Engineer: The target is human mitochondrial mRNA pseudouridine synthase RPUSD3: LGVRPVPEDAGFGTEARHQRQPRGSCQRSGPLGDQPFAGLLPKNLSREELVDALRAAVVDRKGPLVTLNKPQGLPVTGKPGELTLFSVLPELSQSLGLREQELQVVRASGKESSGLVLLSSCPQTASRLQKYFTHARRAQRPTATYCAVTDGIPAASEGKIQAALKLEHIDGVNLTVPVKAPSRKDILEGVKKTLSHFRVVATGSGCALVQLQPLTVFSSQLQVHMVLQLCPVLGDHMYSARVGTVLGQRFLLPAENNKPQRQVLDEALLRRLHLTPSQAAQLPLHLHLHRLLLPGTRARDTPVELLAPLPPYFSRTLQCLGLRLQ

The starting nanobody, numbered sequentially along its chain, is: EVQLVESGGGLVKPGGSLRLSCAASGFTFSNYAAAWFRQAPGKEREFVSAISWSGSTYYADSVKGRFTISRDNAKNSLYLQMNSLRAEDTAVYYCAATPGYEDFYSTHEYDYWGQGTLVTVSS

In silico complex, binder last:
Amino acid sequence: LGVRPVPEDAGFGTEARHQRQPRGSCQRSGPLGDQPFAGLLPKNLSREELVDALRAAVVDRKGPLVTLNKPQGLPVTGKPGELTLFSVLPELSQSLGLREQELQVVRASGKESSGLVLLSSCPQTASRLQKYFTHARRAQRPTATYCAVTDGIPAASEGKIQAALKLEHIDGVNLTVPVKAPSRKDILEGVKKTLSHFRVVATGSGCALVQLQPLTVFSSQLQVHMVLQLCPVLGDHMYSARVGTVLGQRFLLPAENNKPQRQVLDEALLRRLHLTPSQAAQLPLHLHLHRLLLPGTRARDTPVELLAPLPPYFSRTLQCLGLRLQ
Amino acid sequence: EVQLVESGGGLVKPGGSLRLSCAASGFTFSNYAAAWFRQAPGKEREFVSAISWSGSTYYADSVKGRFTISRDNAKNSLYLQMNSLRAEDTAVYYCAATPGYEDFYSTHEYDYWGQGTLVTVSS
């Protein structure tokens, strides 16, 4: 009983499920007309519609914990009066039958990414989990795994990405900028060393499905980490311009010369994705917080795994490119 | 050595005002976002207000319209003007700073913290 052999075909253990998959790979834009990216929030959402969308986005409830699959583009926080996740937590709590207990955000993906958000109706539980996540990061034990589709394939199939990053205000936008060989003075001036692990899960059509595990917290660190690998995340309209191509070779360009602009994809990739140039300009960021590990409820229990399904546009991209998770 | 030192706390009657200050040293304050948090007895630390390094301001709903955050980068100082104080504002107020954040409401986003200054609002 002790040893399970590894399958000789080295497949990812999904052959029976593959045989049941629908025929066809990538579909054209469906019944949504000119909207190829299913699963995005409507732009003119009312407060009530946002609460309904978030209620539908609940993927798990355990004791005081509520887990959401956050849609891409929803800010967690913002200015007074702005519709954000924080702004509607009382209504969401009431909609979930929590008797006006205030939900607190324990862990969240950022505005531009999608995926897991962990909320708690119990402040003590929130505090314990926040401490757990902080301790895990300090011990270099990842608790969060993002999935990303990248334009380009990293040279190594797995590795660590270390970068010193600084937040700079360029042309009215806060941008994350790498700093080479930071000194102690640079650290005191706000440069922070960042670290993530990556693993390439699948490749196809010049793209990769990559798992990313951040071990530090810094604005946009995963996007910039992938730019530093010359493999920008698909839909990255903030940092992808920092990767240039000359004679088929990719290079990093200076951040000050490459302010945010729509990501440029080559014509072959656009054909594989079945996108027009105007549709590609609206490509959502393909960065999704897919998995969180939580401590077990009993002492010394194994970690509990939370999962958020990939958004429909993400799954469509995987099909078009011949990529599979696992 | 990195330090954030709060001052200006004290006892005030309901409806009154106080101005809190936070003096920063040992790091380049102007490159940091800064915030005020507070903790009432027996409760968890909660967000009050934040200001970005570029001057954008943010407030918890419970204090908006009554509290004003500001910074003076030349003096390496952060301020919180607190008006129309209420009994529920009674807490230890903490100054915090970070070079970068995704969510300024979360305590784990902040690298440096002060020791706190007590504000008591009582008749």
């Amino acid at each position: 009983l002790g040893v399970r052999p590894v399958p000789e075909d080295a497949g990812f253990g999904t052959e029976a499920r593959h045989q049941r998959q629908p025929r066809g790979s990538c579909q054209r834009s469906g019944p949504l007309g000119d909207q190829p990216f299913a699963g995005l929030l409507p732009k003119n959402l009312s407060r009530e519609e946002l609460v309904d969308a978030l209620r539908a986005a609940v993927v798990d409830r355990k004791g005081p914990l509520v887990t959401l699959n956050k849609p891409q583009g929803l800010p967690v926080t913002g200015k007074p009066g702005e519709l954000t996740l924080f702004s509607v937590l009382p209504e969401l709590s009431q909609s979930l039958g929590l008797r006006e207990q205030e939900l607190q955000v324990v862990r969240a993906s950022g505005k531009e990414s999608s995926g897991l958000v962990l909320l708690s109706s119990c402040p003590q539980t929130a505090s314990r989990l926040q401490k757990y996540f902080t301790h895990a990061r300090r011990a270099q034990r990842p608790t969060a795994t993002y999935c990303a589709v990248t334009d380009g394939i990293p040279a190594a199939s797995e590795g660590k990405i270390q970068a010193a990053l600084k937040l700079e205000h360029i042309d009215g936008v806060n941008l994350t900028v790498p700093v080479k060989a930071p000194s102690r003075k640079d650290i005191l001036e706000g440069v922070k060393k960042t670290l993530s692990h990556f693993r390439v899960v699948a490749t196809g059509s010049g793209c990769a499905l990559v798992q990313l595990q951040p071990l530090t917290v810094f604005s946009s660190q995963l996007q910039v980490h992938m730019v530093l690998q010359l493999c920008p995340v698909l839909g990255d309209h903030m940092y992808s311009a920092r990767v240039g191509t000359v004679l088929g070779q990719r290079f990093l360009l200076p951040a000050e010369n490459n302010k945010p602009q729509r990501q440029v994809l080559d014509e072959a990739l656009l054909r594989r994705l079945h996108l027009t140039p105007s549709q590609a300009a609206q490509l959502p960021l393909h960065l999704h917080l897919h998995r969180l590990l939580l401590p077990g409820t009993r002492a010394r229990d194994t970690p509990v795994e939370l999962l958020a399904p990939l958004p429909p546009y993400f799954s469509r991209t995987l099909q078009c490119l011949g990529l599979r998770l696992q | 050595e990195v330090q954030l030192v709060e001052s200006g706390g004290g006892l005030v009657k309901p409806g009154g005002s106080l101005r809190l200050s936070c003096a920063a040293s040992g790091f380049t304050f102007s490159n940091y976002a800064a915030a005020w948090f507070r903790q009432a007895p027996g409760k968890e630390r909660e967000f009050v207000s934040a200001i970005s390094w570029s001057g954008s301001t943010y407030y918890a709903d419970s204090v908006k319209g009554r509290f004003t955050i500001s910074r003076d980068n030349a003096k390496n100082s952060l301020y919180l003007q607190m008006n129309s104080l209420r009994a529920e504002d009674t807490a230890v107020y903490y100054c915090a700073a970070t070079p970068g954040y995704e969510d300024f409401y979360s305590t784990h986003e902040y690298d440096y913290w002060g020791q706190g200054t007590l504000v008591t609002v009582s008749s």

Every structure and outcome here is a computed prediction, not a laboratory measurement.

Is the binder mutant Y58F+T107S, in CDR2 and CDR3, predicted to enhance binding?

Analyst: The starting design has no reliable pose, so its contacts are unknown. No, this mutant reduces predicted binding. It cannot be placed confidently either, leaving the loss unexplained.

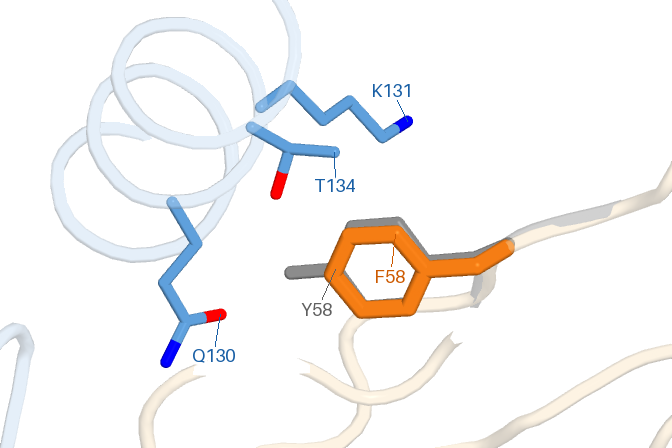
Y58F near target Q130, K131 and T134, with the old binder overlaid on the new pose (old side chain gray, new orange, target residues blue). In every panel, a dashed line is a polar contact in that particular model; only those that persist from model to model count as bonds in the text.

Engineer: True or false: T107G alone changes predicted binding very little.

Analyst: True. Glycine removes the side chain and makes no consistent target contact. The starting design stays.

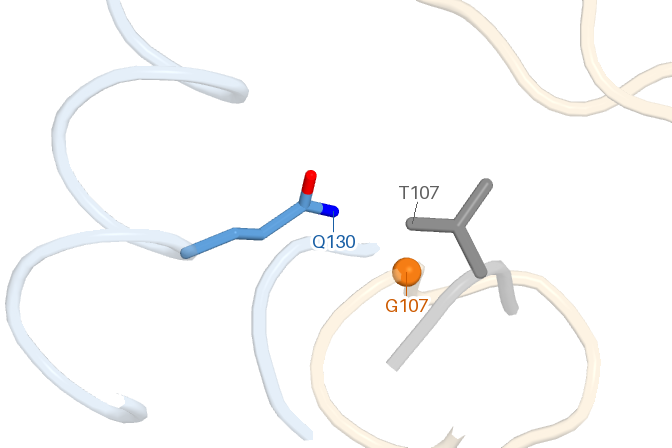
T107G near target Q130.

Engineer: Assume K64E+T107S is introduced, reversing a framework charge. Is binding predicted to drop?

Analyst: Yes, it is predicted to drop. There is no trustworthy pose to explain why, and neither mutation can be blamed individually.

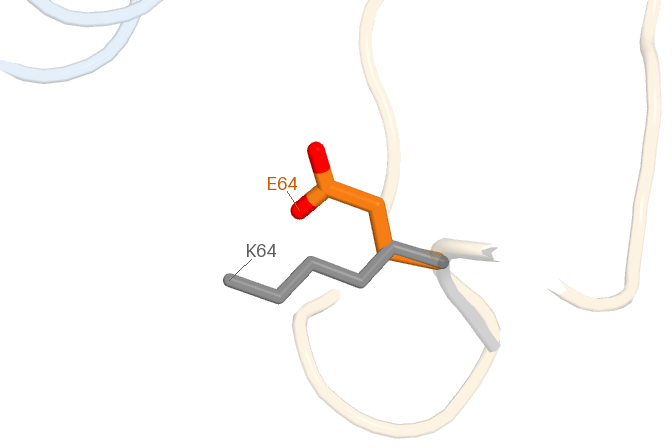
K64E, with the old binder overlaid on the new pose and no target residue close enough to draw.

Engineer: I'm deciding whether to order D61K+T98E, in the framework and CDR3. Is it predicted to bind better or worse than the start?

Analyst: Far better in the prediction, and it becomes the best design so far. Binder K61 rests against target E102, while binder E98 grazes target K192. Both new residues meet opposite charges, which plausibly helps, though their contributions cannot be separated.

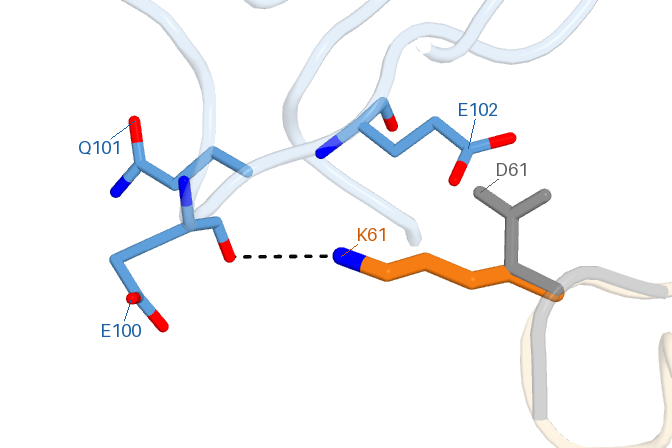
D61K near target E100, Q101 and E102, with the old binder overlaid on the new pose.

Engineer: In that design, binder S54 brushes target K79 and N174, Y101 lies against V217, S106 grazes T134 and R137, and T107 hydrogen-bonds to Q130. Is S54Y+K61R+Y101L+S106D+T107S a stronger or weaker predicted binder?

Analyst: Stronger, as modelled, and all five mutations carry forward. Binder Y54 meets target N174, R61 meets P90, and D106 meets Q130, while L101 only skims V217 and S107 has no lasting contact. Binder E44 trades its salt bridge with target K131 for a hydrogen bond to S127, and binder Y58 replaces S56 and T57 against target G78. The gain may come from this overall resettling.

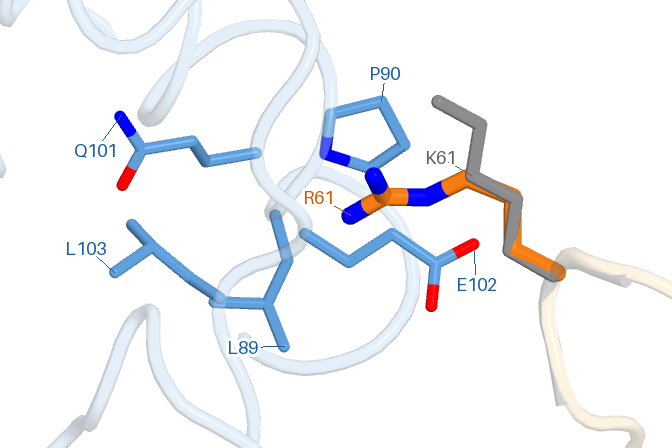
K61R near target L89, P90 and E102, with the old binder overlaid on the new pose.

Engineer: Binder Y54 now sits against target N174, and S56 against K79. After Y54T+S56D, is binding expected to be more or less avid?

Analyst: Apparently neither; predicted binding looks unchanged, so the pair is not kept. Binder T54 hardly reaches target N174, and D56 touches K79 without forming a salt bridge.

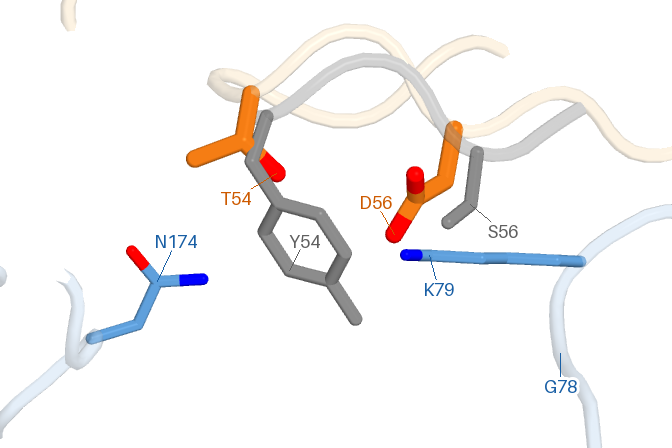
Y54T+S56D near target G78, K79 and N174.

Engineer: Binder D106, in CDR3, leans on target Q130. Does D106V enhance predicted binding?

Analyst: No, predicted binding is essentially unaltered, and D106 stays. Valine also touches target Q130, suggesting the charge is dispensable. Nearby, binder E109 gains contact with target T134, while H108 loses S127 and Q130.

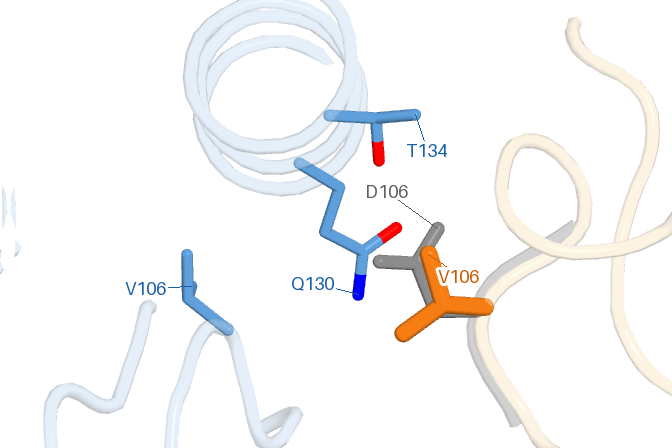
D106V near target V106, Q130 and T134.

Engineer: Binder T28, in CDR1, shares a backbone hydrogen bond with target L188 and touches E189. True or false: compared with the best design so far, T28R changes predicted binding very little.

Analyst: True, so it is left out. Arginine keeps both contacts and adds a salt bridge to target E189. The cost of stripping water from the charges may cancel their attraction.

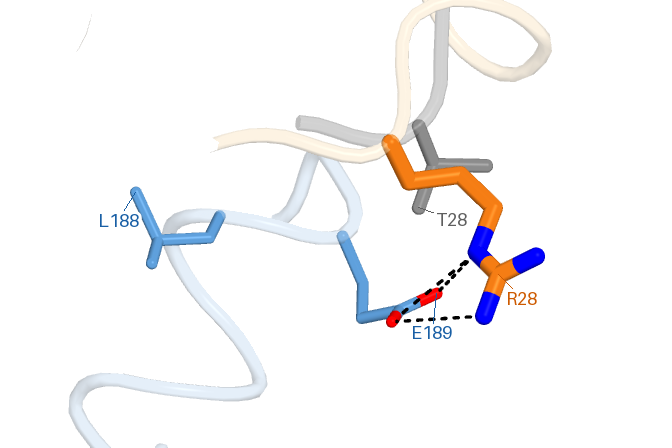
T28R near target L188 and E189.

Engineer: Nearby, binder G26 just brushes target L188. Assume G26E+T28R is introduced. Is binding predicted to drop?

Analyst: No, it is predicted to stay level, and neither mutation is kept. Binder E26 forms a salt bridge with target R184, while R28 touches E189 but lacks the backbone bond to L188. Gains and losses may offset each other.

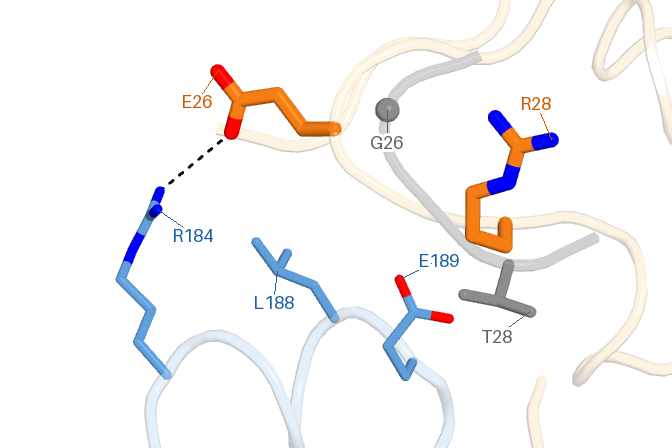
G26E+T28R near target R184, L188 and E189.

Engineer: I'm considering ordering N31R+Y54E+S56D+E102D+S107A, spanning all three CDRs. Binder N31 hydrogen-bonds to the backbone of target E189, and binder E102 to target S219. Binder Y54 and S56 still touch target N174 and K79, and S107 has no steady partner. Is predicted binding better or worse?

Analyst: Better; predicted binding improves, making this the best design so far. Binder R31 forms a salt bridge with target E168 and hydrogen-bonds to the backbone of L167. Binder E54 hydrogen-bonds to target N174, D56 forms a salt bridge with K79, and D102 keeps the S219 bond. Binder A107 remains unengaged, while D103 gains a bond to the backbone of target T77. Better polar pairing is a likely reason, but no mutation is isolated, and S56D brings no gain when paired with Y54T.

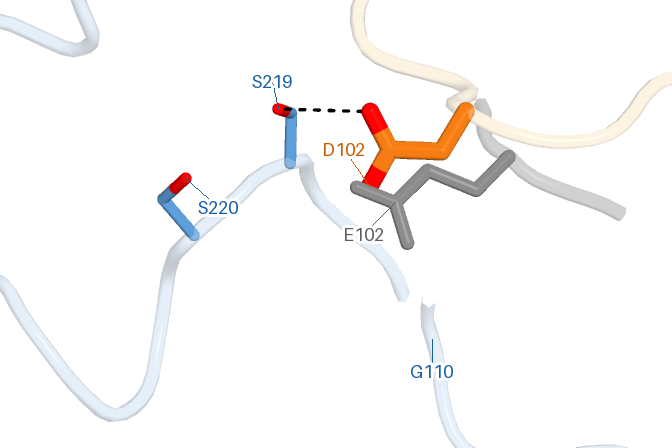
Binder E102D near target G110, S219 and S220.

Engineer: Binder R31 now engages target L167, E168 and E189. Is R31K predicted to be stronger or weaker?

Analyst: Neither, it is predicted to be about on par, and R31 stays. Lysine keeps only the contact with target E189, so arginine's salt bridge seems nonessential. New contacts elsewhere, including binder F47 with target F86, may compensate.

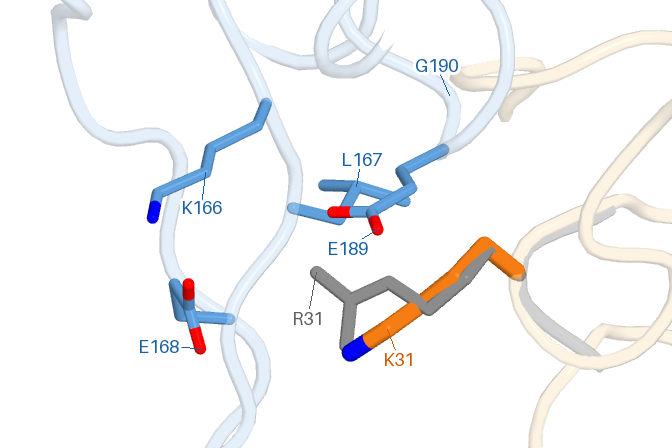
R31K near target L167, E168 and E189.

Engineer: Binder D103, in CDR3, nestles against target V76 and T77, hydrogen-bonding to the threonine's backbone and side chain. After D103E, is modelled binding more or less avid?

Analyst: Apparently neither; it looks unchanged in the prediction, so D103 remains. Glutamate preserves both bonds and the contact with target V76, which probably explains why the longer acid is tolerated.

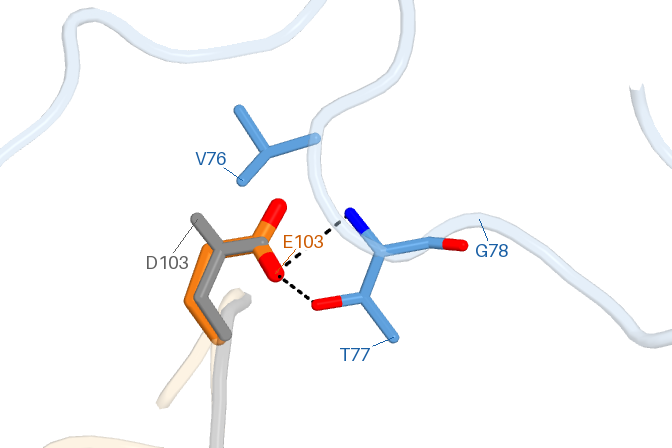
D103E near target V76, T77 and G78.

Engineer: Binder E54 hydrogen-bonds to target N174, D103 holds T77, and binder Y110 has no regular partner. Does E54S+D103E+Y110F enhance predicted binding?

Analyst: No, it reduces predicted binding and is set aside. Binder S54 still bonds to target N174 but no longer packs against it, and E103 holds T77 only through its own backbone. Binder F27 and Y32 also lose their packing against target L188. Since D103E alone is neutral, the loss presumably involves the other mutations or the combination.

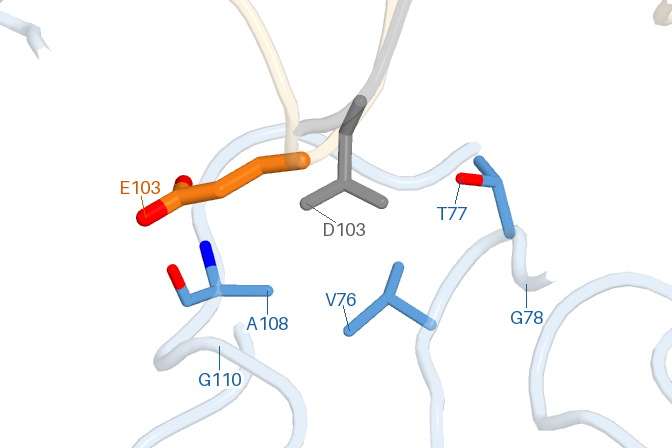
D103E in the triple mutant, near target V76, T77, G78 and A108.

Engineer: Binder W53, in CDR2, spreads across target L167, E168, H169 and N174, while T28 still meets L188 and E189. Is T28M+W53Y a stronger or weaker predicted binder?

Analyst: Weaker, as computed, so it is not kept. Binder M28 retains threonine's contacts, but Y53 reaches only target L167 and N174. Hydrogen bonds from binder R31 to target L167 and from D102 to S219 also disappear. The smaller ring may cover this patch less well, although T28M could contribute.

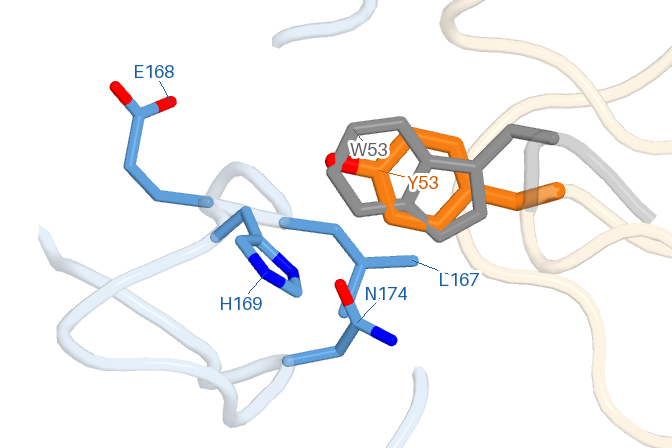
W53Y near target L167, E168, H169 and N174.

Engineer: Which design is best overall?

Analyst: The one carrying N31R+S54E+S56D+D61R+T98E+Y101L+E102D+S106D+T107A relative to the start. It has a confident modelled interface and far better predicted binding: EVQLVESGGGLVKPGGSLRLSCAASGFTFSRYAAAWFRQAPGKEREFVSAISWEGDTYYARSVKGRFTISRDNAKNSLYLQMNSLRAEDTAVYYCAAEPGLDDFYDAHEYDYWGQGTLVTVSS

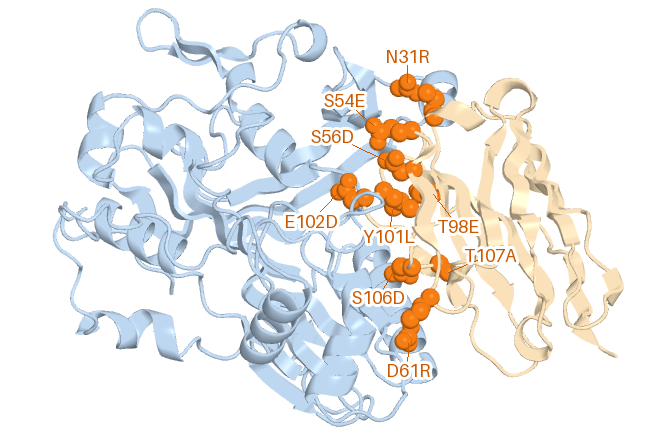
The final complex, with the target pale blue, the binder pale orange and side chains that differ from the start as orange spheres.

Engineer: What does this target want from a binder?

Analyst: The predictions favor complementary charges, above all a basic residue at binder position 61 facing target E102, together with an acid at 98 facing K192. As part of a group of mutations, they also favor acids at binder 54 and 56, beside target N174 and K79, and arginine at 31, where lysine does about as well.

The modelled interface also rests on a broad aromatic ring at binder 53, across target L167 to H169, and on acids at binder 102 and 103, hydrogen-bonding to target S219 and T77. Binder T28 and Y32 hold target L188, Y58 meets T77 and G78, and H108 lies along the target helix from S127 to T134.

The predictions give no reason to add charges at binder 26 or 28, despite the extra salt bridges. They argue against T28M+W53Y and E54S+D103E+Y110F, both of which thin the packing on the target patch around H169 and N174.